# Fitting a nanobody to a probable Fe(2+)-trafficking protein

The site on this probable Fe(2+)-trafficking protein mixes several kinds of chemistry. Its helices carry glutamines and basic residues alongside hydrophobic side chains, while its loops offer prolines, a tyrosine and methionines. A binder has to cover the nonpolar surface without leaving buried polar groups short of partners.

Target sequence: MTRTVLCRKYKEELPGLERPPYPGAKGEDIYNHVSQQAWGDWQKHQTLLINERRLNMMNAEDRKFLQGEMDKYLSGEEYAKADGYVPPAE

Starting nanobody: QVQLVESGGGSVQAGGSLRLSCAASGYISSNFNAGWFRQAPGKEREGVAALMPALGKTYYADSVKGRFTVSLDNAKNTVYLQMNSLKPEDTALYYCAATKYLPLDVFDSKFYSYWGQGTQVTVSA

Co-folded model of the target and the binder:
């Protein structure tokens, strides 16, 4: 089935997820506002962040960092990169 | 359509061992992240162990480190929890849980989409 959503990250109608990726309000928000493509791109980025920054998913500060980065990434706003990325000056 | 069925629970004396199994159907288990949770009467459900194949990592609650081991048999689509040196405080209903995507907190049940019915573990003094 090819439902579409107005993707918050890419600002266009794109194929959405078939079901919420997580239960609860956060999962419903993603289901309604984030495309399959944006969600997949975040999954790859999350893996990079965890591995390259050596984040410990049992550490509360690292979990909070990841949650903040997910929100930024999926909104299309500024987000943390793997080591070495420098955003352009405004 | 992921179905999880736990087995291997039972009664054992303190110091004993049990091996829980969680058989998954519907998806290749290499695509799933798995967690084991437990709930004792009158207590909140708590995470016990988790396995994140995409990261190549396992996680354990402090209360079970060194005693419990989580593992995956890809050929059988089955996740195991080996529980050694069991204590009466390990008595609980044990649940297997799974999610396709990396959880933001490996022990927060809200990030797991699929749940088994639970298997009872009872450890007598």
């Amino acid at each position: 089935m090819t439902r579409t959503v107005l993707c918050r990250k890419y600002k266009e109608e794109l194929p959405g997820l078939e079901r919420p990726p997580y239960p609860g309000a956060k999962g419903e928000d993603i289901y309604n506002h984030v495309s399959q493509q944006a969600w997949g791109d975040w999954q790859k980025h999350q893996t990079l962040l965890i591995n390259e920054r050596r984040l410990n998913m049992m550490n509360a500060e690292d979990r909070k960092f990841l949650q903040g980065e997910m929100d930024k990434y999926l909104s299309g706003e500024e987000y943390a990169k793997a080591d070495g990325y420098v955003p352009p000056a405004e | 359509q992921v179905q999880l069925v736990e087995s291997g629970g039972g009664s054992v004396q303190a110091g004993g061992s049990l091996r829980l199994s969680c058989a998954a159907s519907g998806y290749i288990s290499s695509n799933f992240n798995a967690g084991w949770f437990r709930q004792a009467p009158g207590k909140e459900r708590e995470g016990v162990a988790a396995l994140m194949p995409a990261l190549g990592k396992t996680y354990y609650a402090d209360s079970v480190k060194g005693r419990f081991t989580v593992s995956l048999d890809n050929a059988k689509n089955t996740v195991y929890l080996q529980m050694n040196s069991l204590k009466p405080e390990d008595t609980a209903l044990y649940y297997c849980a799974a999610t396709k995507y990396l959880p933001l907190d490996v022990f927060d049940s809200k990030f797991y989409s699929y749940w088994g019915q639970g298997t009872q573990v009872t450890v007598s003094a």

Every structure and binding effect described here was computed, not measured. Numbering runs sequentially along each chain and follows no antibody scheme. Mutations are always in the binder, and each variant was made from, and compared with, the best design so far, called the baseline.

At the start, the binder's CDR2 touched the target through L55 and Y59. CDR3 supplied the rest of the interface through Y101, L102, L104, D105, V106, F107 and F111.

## L102->W

L102->W reduced predicted affinity. The leucine had rested against the target's helical Q46 and T47, with its backbone hydrogen-bonded to target Y22 and Q43. The tryptophan variant could not be placed reliably, perhaps because an indole is too bulky for this spot. The baseline stayed.

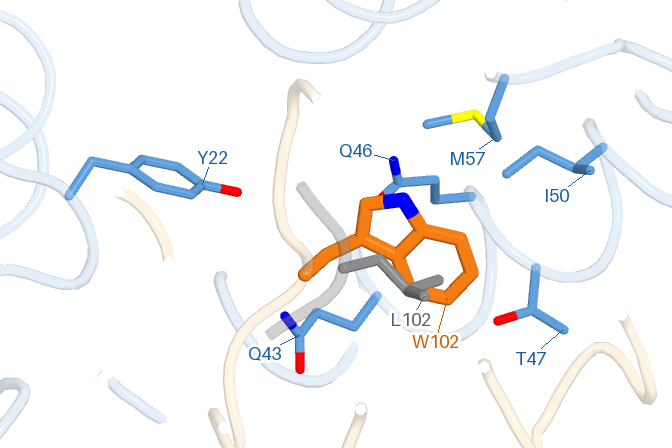
L102->W near target Y22, Q43, Q46 and T47, with the old side chain gray, the new one orange and target residues blue. Here and below, any dashes link polar atoms that lie close in one sampled model; the text follows the consensus of the predictions, so the two can differ.

## Y59->E/T99->L/Y101->L

Y59->E/T99->L/Y101->L was a large loss for predicted binding. Y59 had covered the target's M57 and M58, Y101 had met its P21, Y22, W39 and Q43, and T99 had only grazed P21 and Y22. No dependable complex emerged. Removing two aromatic rings and putting a charge beside methionines could both have hurt.

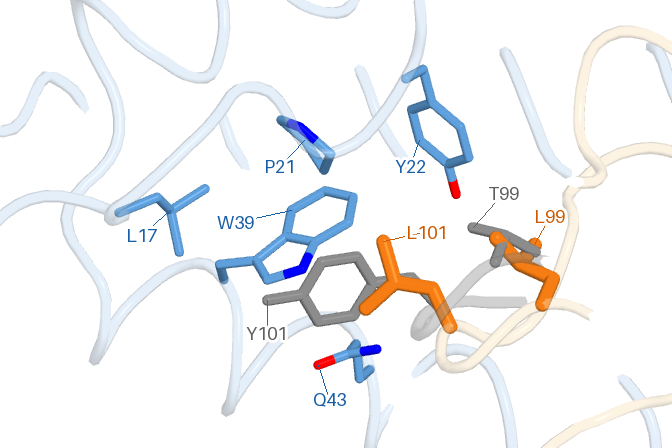
Y101->L and T99->L beside target P21, Y22, W39 and Q43.

## A54->P/L102->I

With A54->P/L102->I, the binder was predicted to bind more avidly. In CDR2, proline brushed target T47, whereas alanine had made no lasting contact. I102 kept the backbone hydrogen bond to target Y22 and the contact with Q46, but gave up Q43 and T47. Binder L104 moved off target L66 and onto Y22, which binder Y101 left.

Proline and beta-branched isoleucine both restrict backbone motion and may have steadied the loops, though neither can take sole credit. This became the baseline.

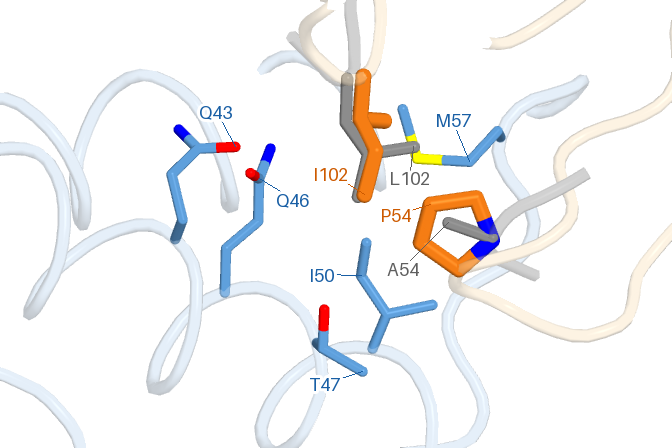
L102->I and A54->P near target Q43, Q46 and T47.

## Y59->K/F111->Y/Y114->H

Y59->K/F111->Y/Y114->H strongly disfavored modelled binding. Y59 had lain over the target's methionine pair, F111 against its Y22 and P23, and Y114 just within reach of its R19. The variant's position on the target was uncertain. Lysine seems a poor replacement for a ring on methionines, but its share of the loss was not isolated.

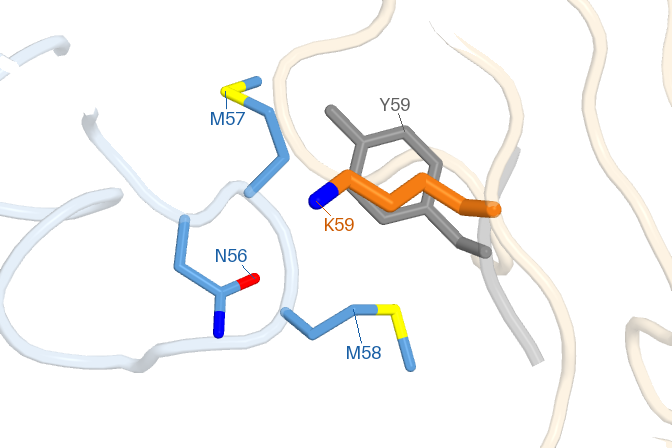
Y59->K beside target N56, M57 and M58.

## F107->L

The F107->L mutant looked like an improvement in predicted binding. Both side chains touched the target's loop residue M58, so the contacts alone do not explain the gain. Leucine may simply fit the flexible methionine better than a flat ring does. It was carried forward.

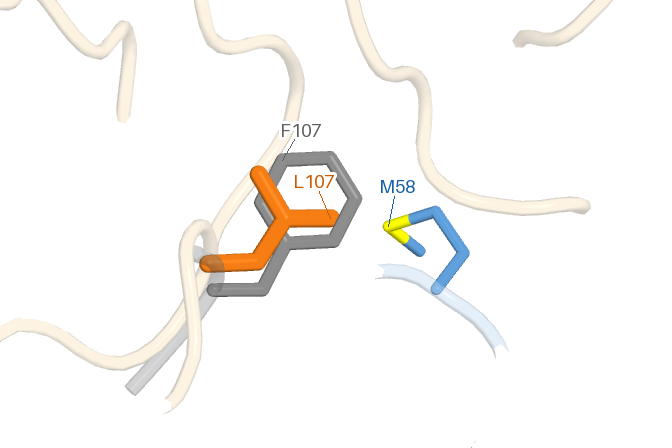
F107->L next to target M58.

## L104->W

For the L104->W variant, computed binding deteriorated. Leucine had touched target Y22 and M70, and tryptophan kept both while adding K26 and Q67. However, binder I102 lost target Q46, and binder D105 lost its salt bridge to target R63. The larger ring apparently gained its reach by disturbing its neighbors, and L104 was retained.

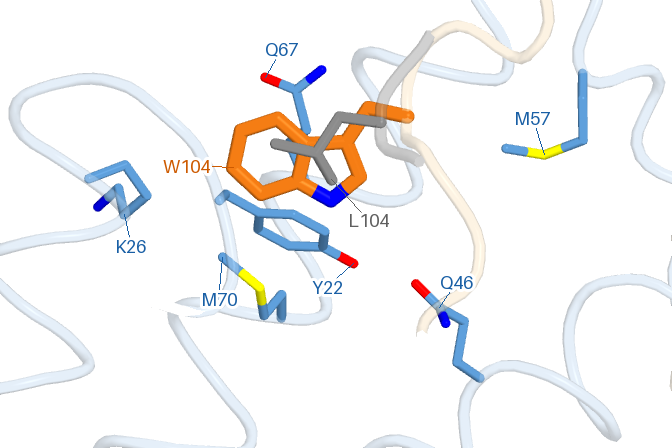
L104->W among target Y22, K26, Q67 and M70.

## L55->V/Y101->R

Predicted affinity fell sharply after L55->V/Y101->R, and no binding geometry could be trusted. L55 had leaned on the target's helical T47 and I50, and Y101 on its P21, W39 and Q43. Valine shortens the reach to the helix, while arginine brings a charge to a largely nonpolar patch, so either might be responsible.

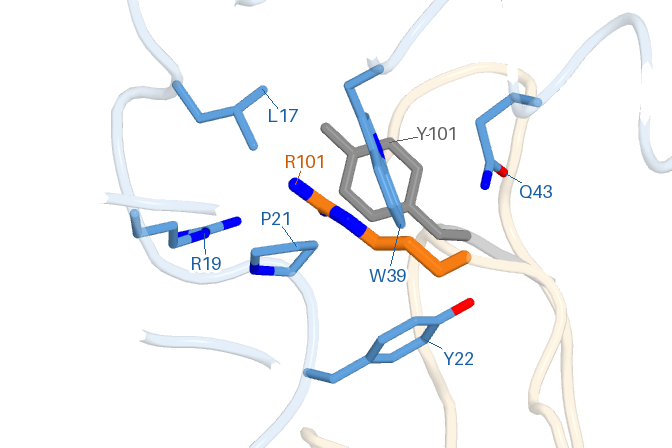
Y101->R near target P21, W39 and Q43.

## L104->S/D105->N

L104->S/D105->N was a heavy loss for modelled binding, with no reliable placement. Serine removed most of the hydrocarbon that had met target Y22 and M70. Asparagine removed the charge that had paired with target R63. This variant alone could not separate the two effects.

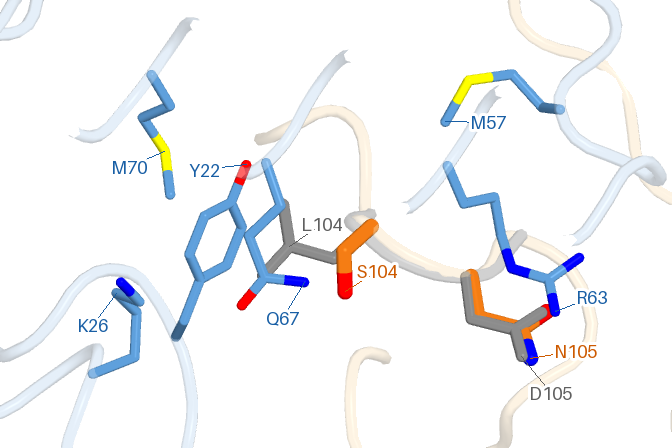
L104->S/D105->N laid onto the earlier design's pose, near target Y22, R63 and M70.

## L104->F/K110->E

With L104->F/K110->E, the binder was expected to bind far less avidly. Phenylalanine kept target M70 but traded Y22 for L66 and Q67, and binder I102 lost target Q46. Glutamate only skimmed target P23, against which lysine had rested. Both mutations thus loosened the hold on the target's proline-rich loop, a plausible cause of the drop.

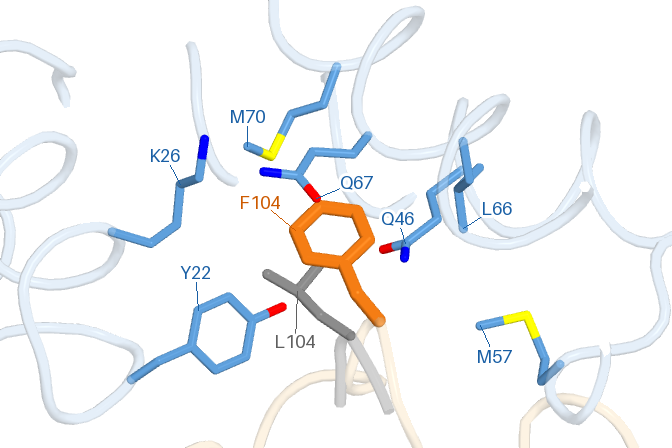
L104->F among target Y22, L66, Q67 and M70.

## Y59->H/L104->F/K110->I

Y59->H/L104->F/K110->I strongly disfavored predicted binding. Histidine preserved the contacts with target M57 and M58, F104 again left Y22 for L66 and Q67, and I110 hardly reached P23. Binder I102 gained a backbone hydrogen bond to target Q46, but binder L55 lost T47 and F111 lost P23. Phenylalanine at 104, shared with the previous variant, was the natural suspect, though never tested alone.

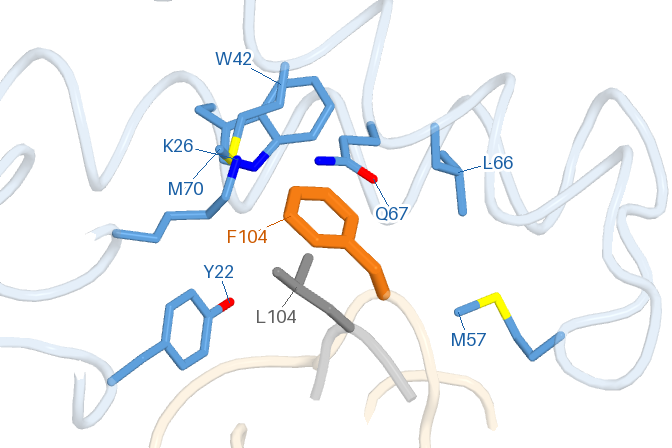
L104->F with target Y22, L66, Q67 and M70.

## L55->I/D105->N

The L55->I/D105->N mutant looked like a wash in the predictions, so the baseline stayed. Isoleucine covered target T47 and I50 as leucine had, and asparagine remained against target R63 without the salt bridge. That charge pair therefore seemed dispensable, which points to serine as the likelier problem in L104->S/D105->N.

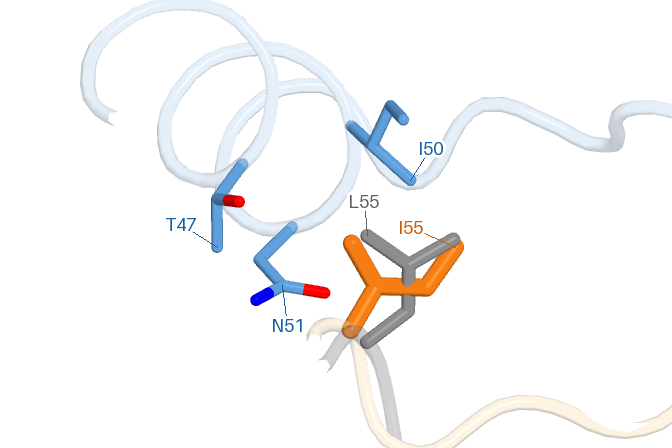
L55->I beside target T47, I50 and N51.

## D105->T/F111->L

For the D105->T/F111->L variant, computed binding deteriorated badly. Threonine still touched target R63 but formed no salt bridge. L111 kept target Y22 and lost P23, and binder I102 lost its backbone hydrogen bond to Y22. Since an uncharged residue had been tolerated at 105, the missing ring at 111 was the more probable cause. Aromatic faces stack well against proline.

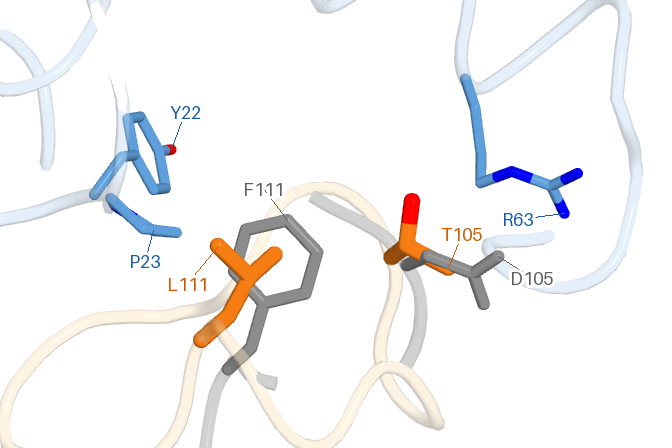
F111->L and D105->T with target Y22, P23 and R63.

## D105->Y/V106->F

D105->Y/V106->F lowered predicted affinity. Tyrosine lay against target R63 without the salt bridge, and phenylalanine took over valine's contact with target M57. Binder Y59 lost its own contact with M57, suggesting that the added bulk crowded that methionine.

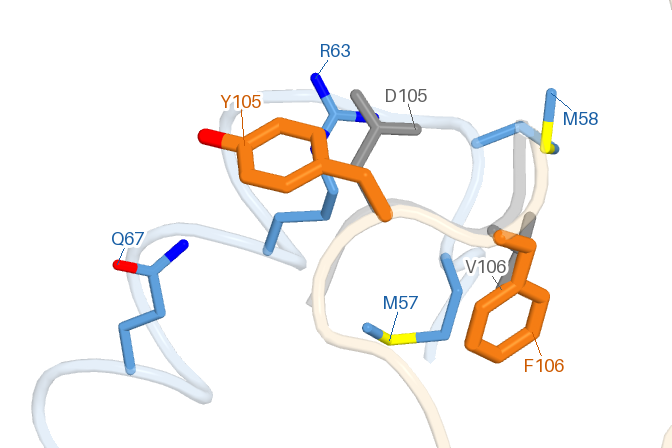
D105->Y/V106->F near target M57, M58 and R63.

## P53->R/D105->E/S113->D

P53->R/D105->E/S113->D was a gain for predicted binding. Neither position 53 in CDR2 nor 113 in CDR3 held a persistent target contact, before or after. Glutamate touched target R63 but lacked aspartate's salt bridge, so the contacts leave this gain unexplained. All three mutations entered the baseline.

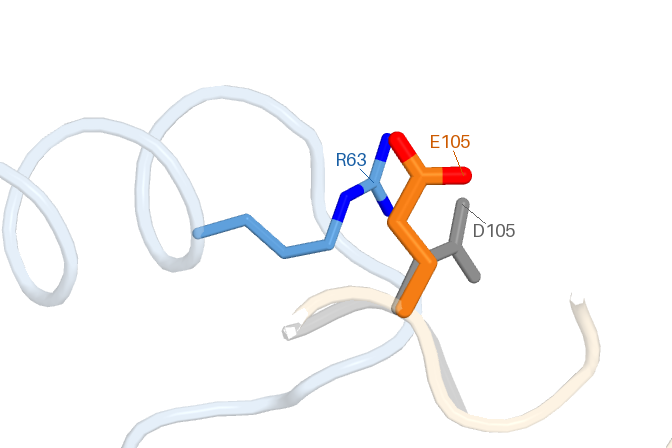
D105->E next to target R63.

## F32->Y/S109->P/K110->D

With F32->Y/S109->P/K110->D, the binder was predicted to bind about as before. Position 32 in CDR1 and position 109 in CDR3 stayed clear of the target. Aspartate made only a glancing contact with target P23, suggesting that lysine's closer contact contributed little. The baseline was kept.

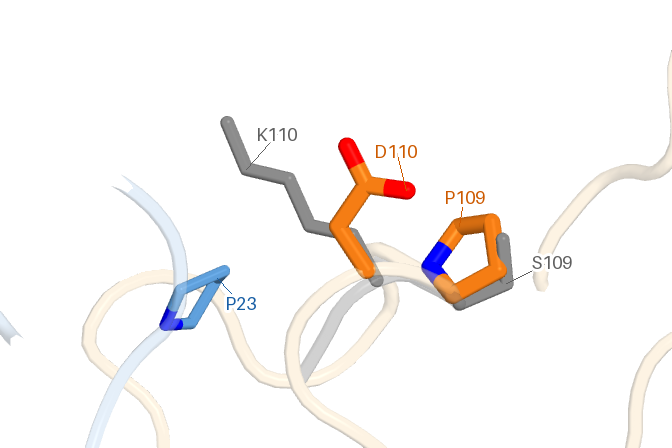
K110->D and S109->P near target P23.

## K110->Y

K110->Y disfavored modelled binding. Where lysine had touched only target P23, tyrosine also met Y22, hydrogen-bonded to the backbone of P20 and Y22, and bonded through its own backbone to R19. Binder I102 gained a backbone hydrogen bond to target Q43, and binder L104 reached R63.

In exchange, I102 lost its backbone bond to target Y22, binder Y101 left P21, and binder K57 left I50. The new contacts apparently displaced more valuable ones, and lysine stayed.

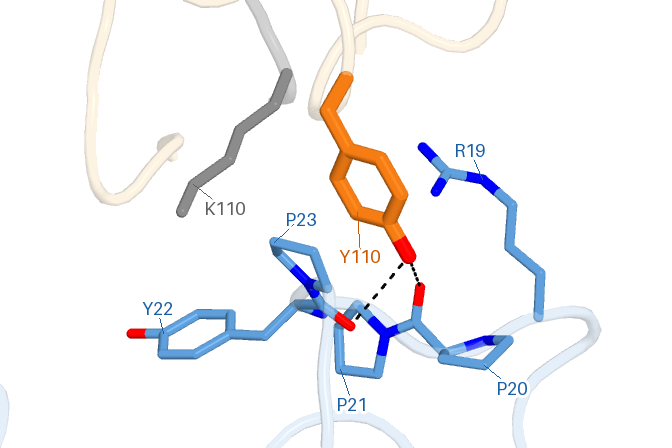
K110->Y along target R19, P20, P21, Y22 and P23.

## Y59->Q/L104->I/F111->L

The Y59->Q/L104->I/F111->L mutant looked like a long step backward in predicted binding and yielded no credible complex. It removed the rings that had covered target M57 and M58 and target Y22 and P23, and reshaped the side chain spanning Y22 and M70. Mutations at all three positions had appeared in earlier losses, so blame could not be assigned.

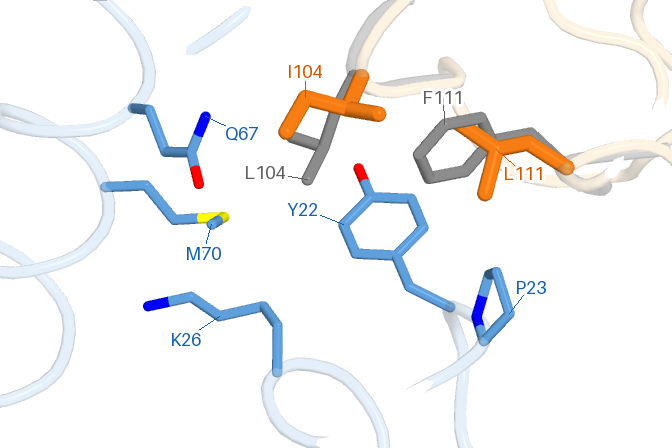
L104->I and F111->L laid onto the earlier design's pose, near target Y22, P23 and M70.

## Y101->W/E105->Q/F111->Y

For the Y101->W/E105->Q/F111->Y variant, computed binding persisted essentially unchanged. W101 still met target P21, W39 and Q43, Q105 still touched R63, and Y111 still covered Y22 and P23. Exchanging one aromatic for another seemed acceptable at both positions, as did losing the charge at 105. The baseline stayed.

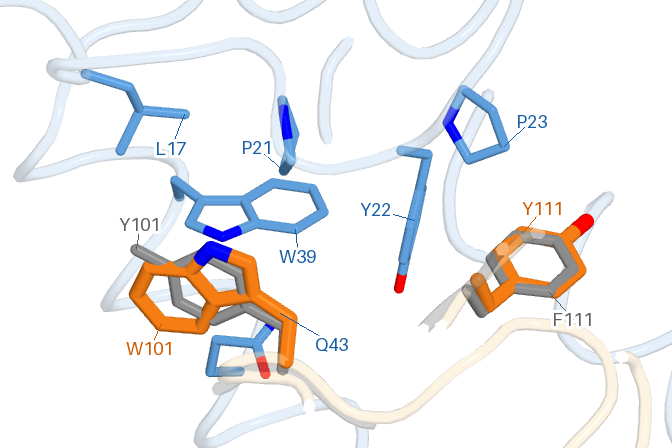
Y101->W and F111->Y with target P21, Y22, P23, W39 and Q43.

## S109->P/K110->D

Predicted affinity after S109->P/K110->D was about the same, and the pair was not adopted. Proline, like serine, stayed off the target, and aspartate again loosened the contact with target P23. This matched the earlier result with F32->Y included, and suggested that a negative charge at 110 was not the main fault in L104->F/K110->E.

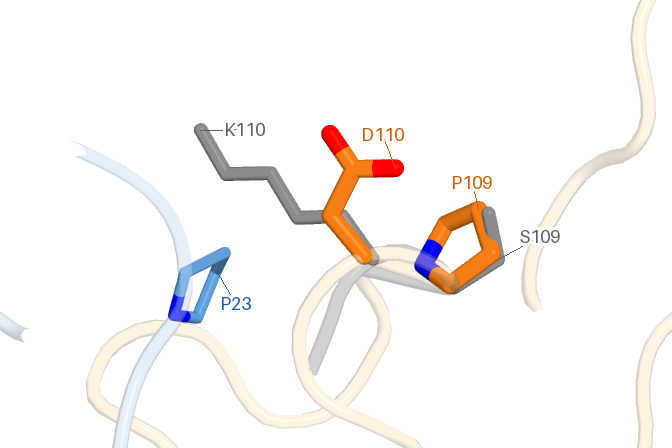
K110->D and S109->P beside target P23.

## The final design

The best design carried P53->R/A54->P/L102->I/D105->E/F107->L/S113->D. It was predicted to bind far better than the starting nanobody, through a confidently modelled interface.

Final sequence: QVQLVESGGGSVQAGGSLRLSCAASGYISSNFNAGWFRQAPGKEREGVAALMRPLGKTYYADSVKGRFTVSLDNAKNTVYLQMNSLKPEDTALYYCAATKYIPLEVLDSKFYDYWGQGTQVTVSA

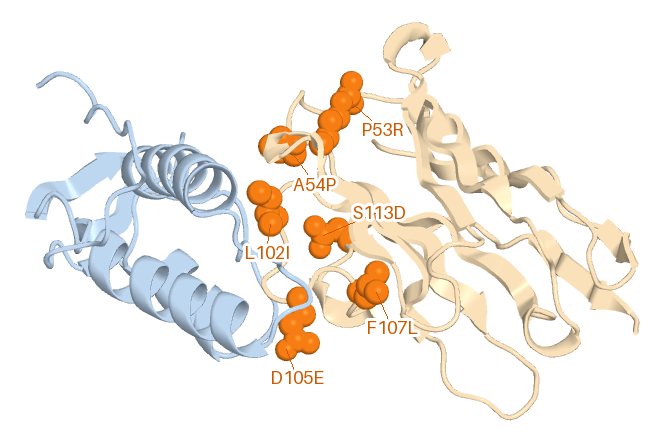
The final complex, with the target pale blue, the binder pale orange and side chains that differ from the start as orange spheres.

## What this target wants from a binder

The predictions favor aromatic residues at binder positions 101, against target P21, W39 and Q43, and 111, against target Y22 and P23. Between them, they favor medium-sized aliphatic residues: isoleucine at 102, with its backbone bonded to target Y22, and leucine at 104, spanning target Y22 and M70. Every variant that replaced L104 fared worse.

The target's M57 and M58 were best served by binder Y59, V106 and L107, although only 107 was tested alone. Leucine or isoleucine at 55 suited target T47 and I50. Position 105 accepted acids or amides and did not appear to need a salt bridge to target R63, while 110 tolerated lysine or aspartate.

The predictions argue against bulky rings at 102, 104 and 110 and, more tentatively, at 106, and against giving up the aromatics at 59, 101 and 111. Extra contacts did not pay when they disturbed the existing fit.